Researcher: The target is ApaG, a Co2+/Mg2+ efflux protein from a Myxococcales bacterium: MSRRQHGILVTARAQYIPEQSDPAQHRWFFAYRVRILNQGHFPAKVLRRHWVISNGRGEVEEIEGEGVIGATPWLPPTAAFEYTSFCPLPTPNGMMRGGLSLVRDDGQEFQVEIPAFELVSSEELLQ

The starting binder is a 93-residue minibinder: MFSEKELKILDAISAKFFELLERYLKKGKSLNPFIRVEDKDGNLLVAHMQLPGPGSPLTEEEEKEIRKELEKIAEEYKEFYKKRGIDVKVEIE

How does it sit?

Modeller: All structures and binding effects here are computed predictions, not laboratory measurements. The binder's second strand pairs with a target strand, with L45, A47 and M49 making backbone hydrogen bonds to target A80, E82 and T84. Its first helix lies across the target's sheet, reaching R13, R33, R35, I17 and F86. This design is the first template, the running best on which each round's substitutions are made.

Researcher: Would the binder lose grip with N43→F and P54→V in its loops and L51→F in the second strand?

Modeller: Yes, its predicted grip loosens greatly. In the template, N43 grazes target P76, L51 rests on I69, and P54 packs against Q20 and F29, its backbone bonding to Q20. The variant has no reliable pose, and no single substitution can be blamed.

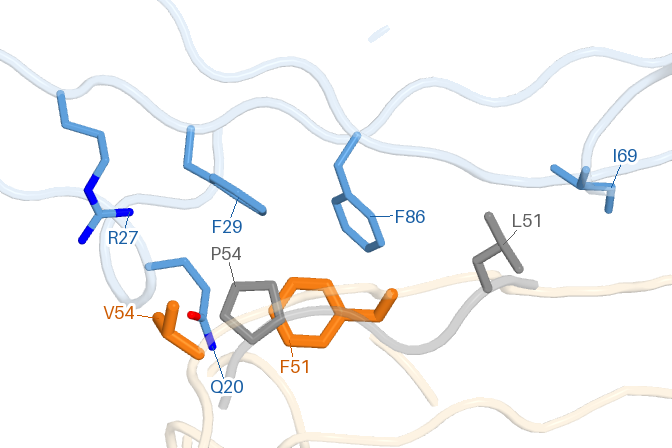
L51→F and P54→V near target Q20, F29 and I69, with old side chains gray, new ones orange and target residues blue. In every panel, a dashed line is a polar contact in that particular model; the text follows the consensus of the predictions, so the two can differ.

Researcher: Characterise the outcome of K26→H in the first helix.

Modeller: Predicted binding improves. Lysine only leans on target Q15, whereas histidine hydrogen-bonds to Q15 and E19 and packs against I17. A compact ring with polar nitrogens seems to suit this mixed surface. H26 joins the template.

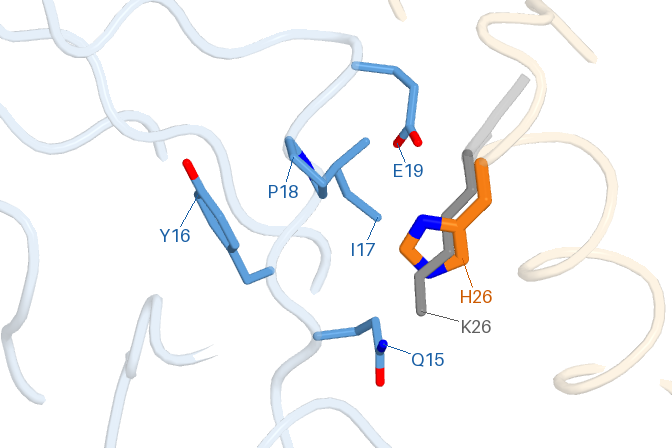
K26→H with target Q15, I17 and E19.

Researcher: What happens to binding with D11→E, earlier in that helix?

Modeller: It is predicted to fall sharply. In this template D11 just brushes target R33 and R35, and the longer glutamate finds no lasting contact. So small a change in contacts doesn't explain the drop.

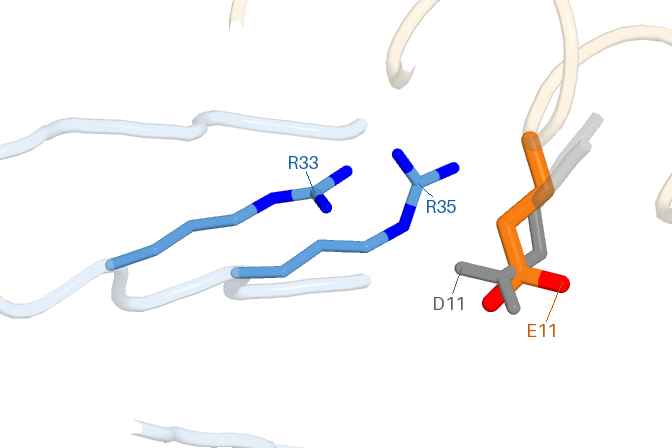
D11→E with target R33 and R35.

Researcher: Would N43→F alone loosen the grip?

Modeller: Yes, greatly, in the prediction. Where asparagine skims target P76, phenylalanine packs against P73, W74, L75 and F81. But the binder shifts, losing A47's backbone bond to target A80 and L25's contact with F86. The new hydrophobic patch apparently comes at the expense of the existing interface.

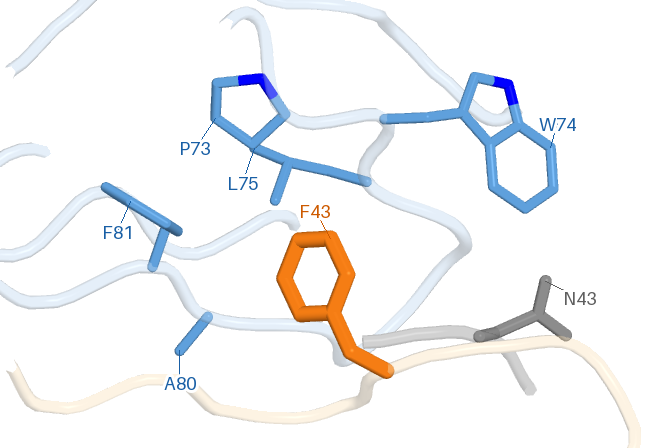
N43→F with target P73, W74, L75 and F81, the old binder overlaid on the new pose.

Researcher: Characterise K29→I, in the loop after the helix.

Modeller: Modelled binding is severely impaired. Lysine hardly reaches target Q20, and isoleucine makes no stable contact, which leaves the size of the loss unexplained.

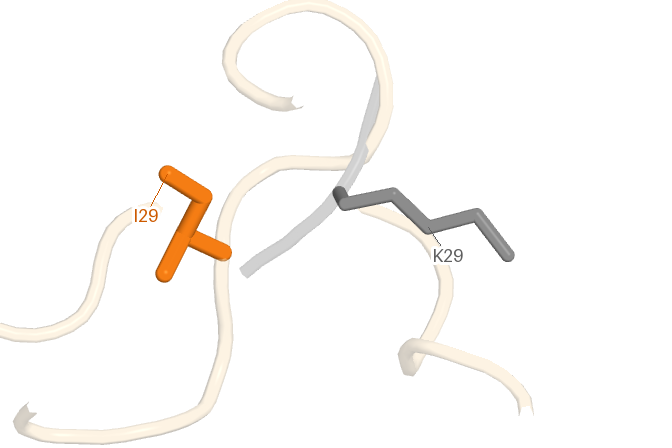
K29→I, the old binder overlaid on the new pose, with no target residue close enough to draw.

Researcher: What happens with the loop substitutions F2→N, P52→W and P54→T together?

Modeller: Predicted binding drops steeply. The template's F2 rests on target T78, P52 grazes F86, and P54 sits against Q20 and F29. No dependable pose emerges for the variant. Both rounds replacing P54 end this way, but neither isolates it.

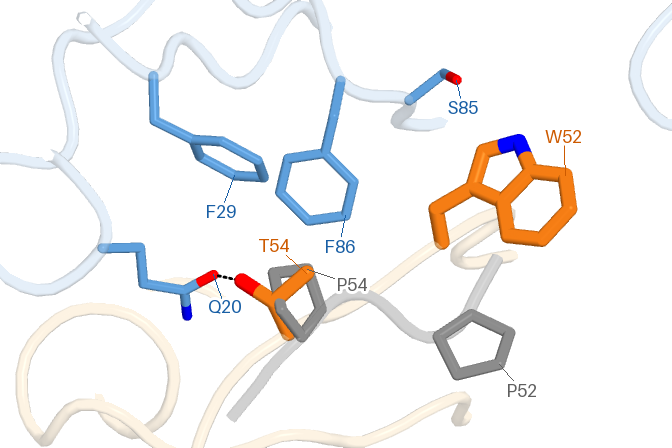
P54→T and P52→W near target Q20, F29 and F86.

Researcher: Would Q50→D, in the second strand, cost grip?

Modeller: No, the predicted grip tightens. Glutamine simply packs on target T84. Aspartate adds hydrogen bonds to T84's side chain and backbone, plus a salt bridge to R33. Binder F17 and H48 also engage R33. A short acid seems well matched to this hydroxyl and nearby positive charge, and D50 enters the template.

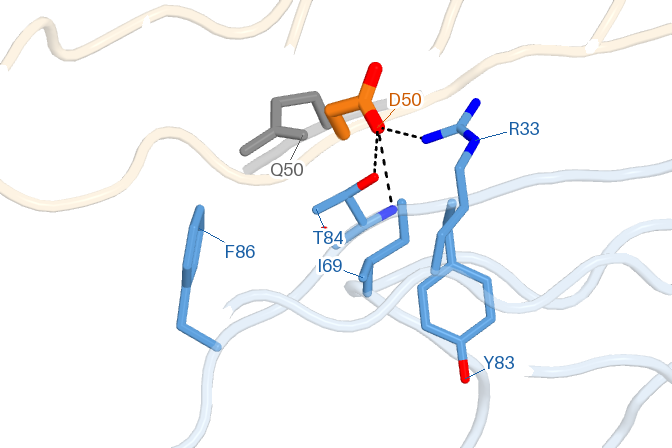
Q50→D with target R33 and T84.

Researcher: Characterise S14→P in the first helix.

Modeller: Binding is predicted to be much weaker. Serine hydrogen-bonds to target E82, which proline only brushes, and binder F17, H48 and D50 all lose R33. Proline has neither a hydroxyl nor a backbone NH, so it probably disturbs the helix as well as removing the bond.

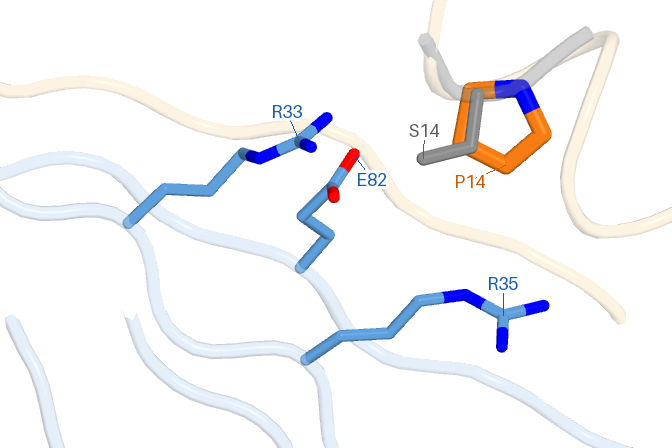
S14→P with target R33, R35 and E82.

Researcher: What about S14→I and L21→P in the helix, with H48→L in the strand?

Modeller: Computed binding decreases heavily, and the binder sits differently. Position 14 trades its bond to target E82 for packing on R33, position 21 leaves T84, and position 48 loses R33 and E82. Stripping polar groups from a charged patch and putting proline in a helix could both contribute.

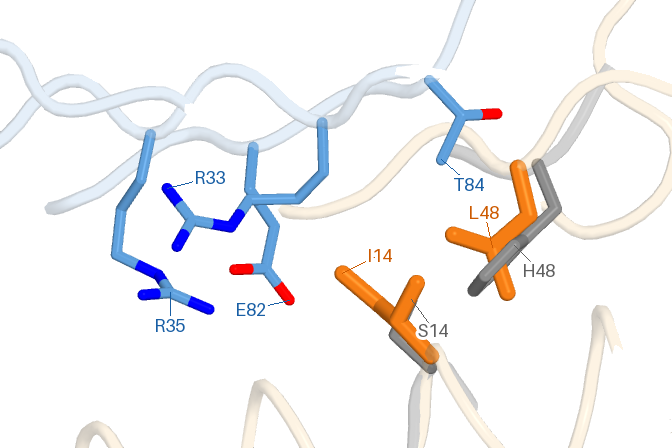
S14→I and H48→L near target R33, E82 and T84, the old binder overlaid on the new pose.

Researcher: Would L45→M, in the second strand, weaken the hold?

Modeller: No, the predicted hold stays about the same, as does the template. Both residues bond to target A80 through the backbone, which likely leaves some freedom in the side chain.

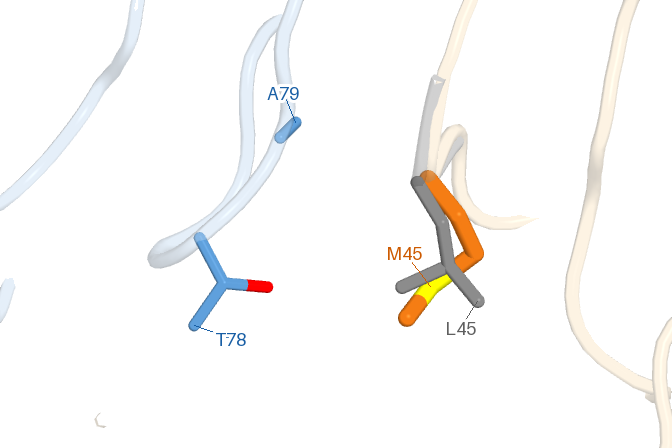
L45→M with target T78 and A79.

Researcher: Characterise A47→L, further along that strand.

Modeller: Predicted binding is badly impaired. Alanine packs on target F81 and makes backbone bonds to A80 and E82, while leucine merely grazes E82. The helix also loses contacts with target R13, I17 and R33. The larger side chain probably pries the paired strands apart.

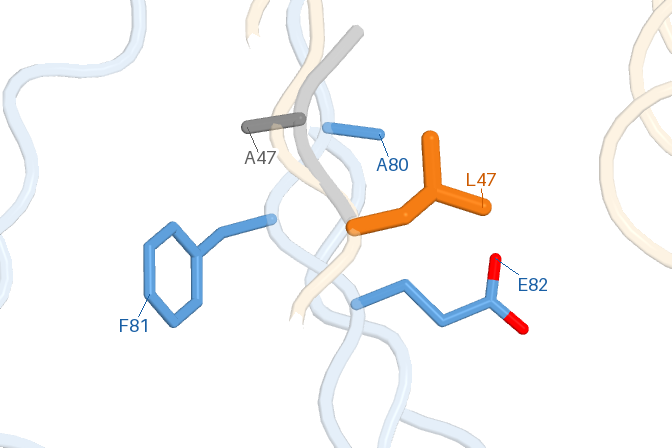
A47→L with target A80, F81 and E82.

Researcher: What follows from combining H26→K, H48→L and M49→Y?

Modeller: A large predicted decrease in binding. K26 only packs on target E19, without histidine's hydrogen bonds, and L48 scarcely reaches R33 or E82. Y49 loses methionine's packing on F81 and its backbone bond to E82. Reversing the earlier gain at 26 probably contributes, but the shares can't be separated.

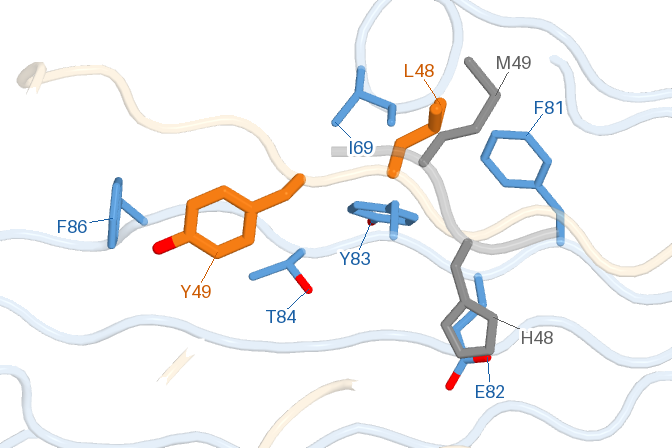
M49→Y and H48→L near target F81, E82 and T84, the old binder overlaid on the new pose.

Researcher: Would the binder lose grip with N43→L in the loop?

Modeller: Yes, a great deal by prediction. Asparagine's light touch on target P76 becomes glancing contact with P73 through P76 and A79. The binder shifts, and helix residues F17, F18 and L21 lose target R33, R13 and T84. As with phenylalanine, a hydrophobic side chain here seems to draw the binder out of position.

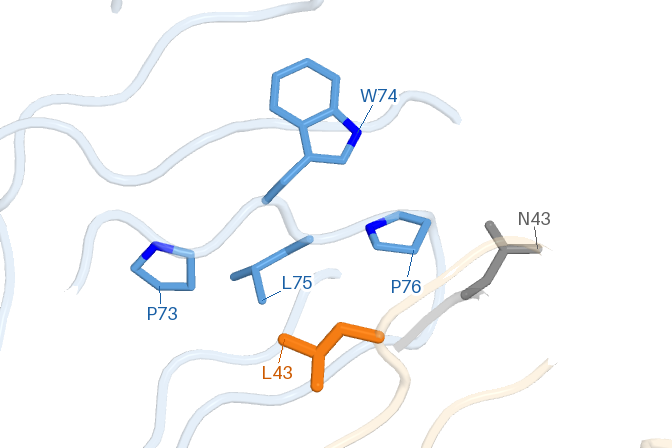
N43→L with target P73, W74, L75 and P76.

Researcher: Characterise D11→E and A15→D in the helix, together with L45→K in the strand.

Modeller: Modelled binding improves. Position 11 gives up the salt bridge to target R35 that it shows in this template. Position 15, which barely reached R13, now forms a salt bridge with R33, and K45 keeps the backbone bond to A80. Target R33 also gains binder S14 while releasing F17, H48 and D50.

The new salt bridge is a plausible cause, especially as D11→E alone did poorly on an earlier template, but nothing isolates it. All three substitutions carry forward.

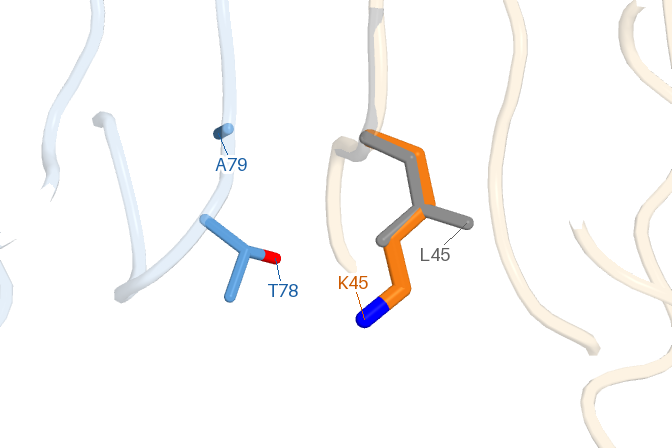
L45→K with target T78 and A79.

Researcher: What does F18→L, in the helix, do to binding?

Modeller: Predicted binding stays roughly level, so F18 remains. Either residue packs on target R33. That arginine loses binder S14 and D15 but regains F17 and H48, so the exchanges may offset each other.

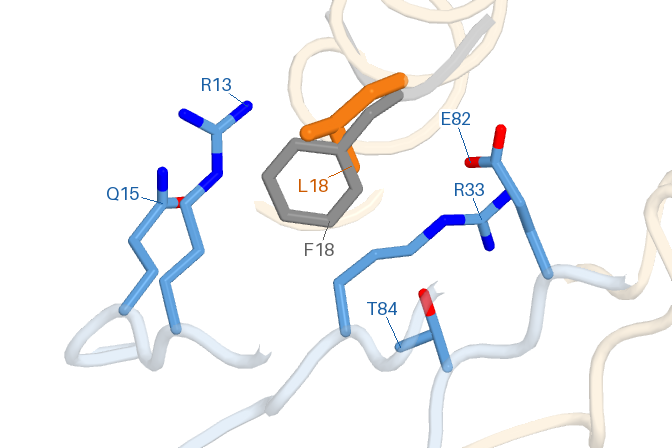
F18→L with target R13, Q15 and R33.

Researcher: Would D50→H loosen the strand's grip?

Modeller: No, the computed grip is much the same. Aspartate's hydrogen bonds to target T84 give way to ring packing on T84 and F86, apparently an even trade. The template keeps D50.

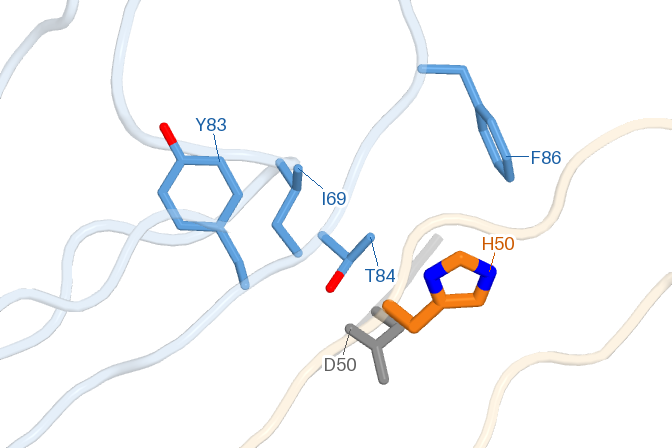
D50→H with target T84 and F86.

Researcher: Characterise D50→Y.

Modeller: Predicted binding is impaired. Tyrosine also replaces the hydrogen bonds with packing on target T84 and F86, and binder M1 loses T78. Since histidine is tolerated with the same local contacts, tyrosine's extra bulk may be the difficulty.

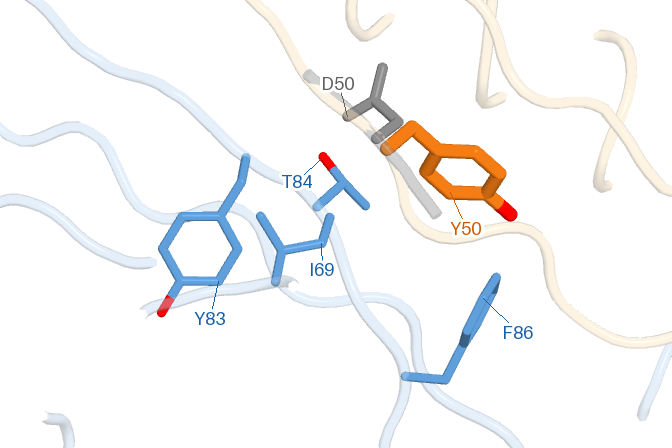
D50→Y with target T84 and F86.

Researcher: What happens if S14→H goes into the helix?

Modeller: Binding is expected to stay about level, and S14 is retained. Serine's hydrogen bonds to target R33 and E82 are replaced by packing on R35, which also forms salt bridges with binder E11 and D15. These may compensate, so serine's bonds look replaceable.

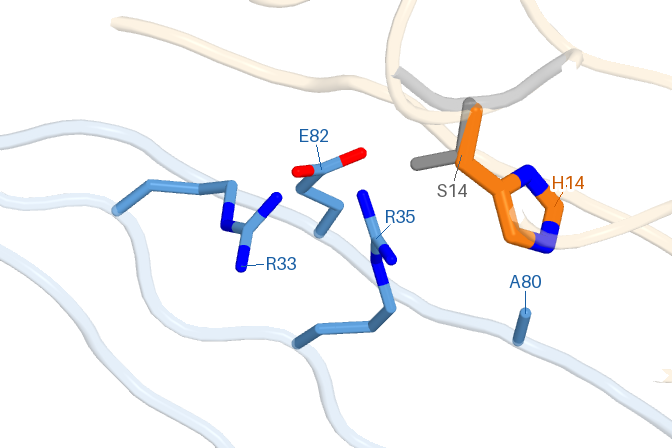
S14→H with target R33, R35 and E82.

Researcher: Would A47→P cost grip?

Modeller: Yes, the predicted grip loosens drastically. Proline still packs on target F81, but the backbone bonds to A80 and E82 disappear, as do D50's bonds to T84. With no backbone NH to donate, proline probably breaks the strand pairing.

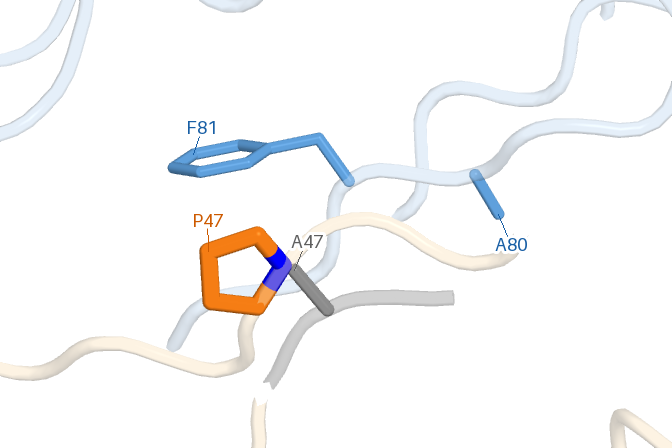
A47→P with target A80 and F81.

Researcher: Which design comes out best overall?

Modeller: The template carrying K26→H, Q50→D, D11→E, A15→D and L45→K. It is predicted to bind far better than the start, with a confidently modelled interface.

Its sequence is: MFSEKELKILEAISDKFFELLERYLHKGKSLNPFIRVEDKDGNLKVAHMDLPGPGSPLTEEEEKEIRKELEKIAEEYKEFYKKRGIDVKVEIE

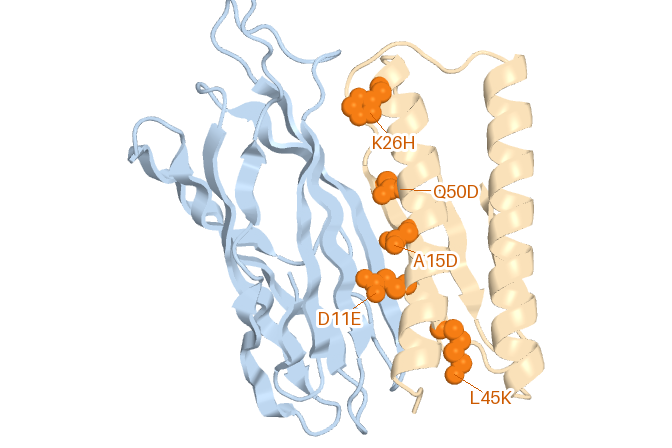
The final complex, target pale blue and binder pale orange, with side chains that differ from the start as orange spheres.

Researcher: What does this target want from a binder?

Modeller: The predictions favor a strand paired with target A80 and E82 through binder positions 45, 47 and 49. Position 45 accepts leucine or methionine, and carries lysine in the best design. Position 47 does best as alanine, small and with a free backbone NH. Beside target T84, position 50 prefers aspartate or histidine to tyrosine.

On the helix, they favor histidine at 26 for target Q15, I17 and E19. Around target R33, they favor serine or histidine at 14, phenylalanine or leucine at 18, and possibly an acid at 15. The best design also keeps nonpolar contacts from binder L21, L25, M49, L51 and P54, though none is tested alone.

They disfavor proline at 14 or 47, leucine at 47, isoleucine at 29, and large hydrophobic residues at 43, where new contacts come with a displaced binder.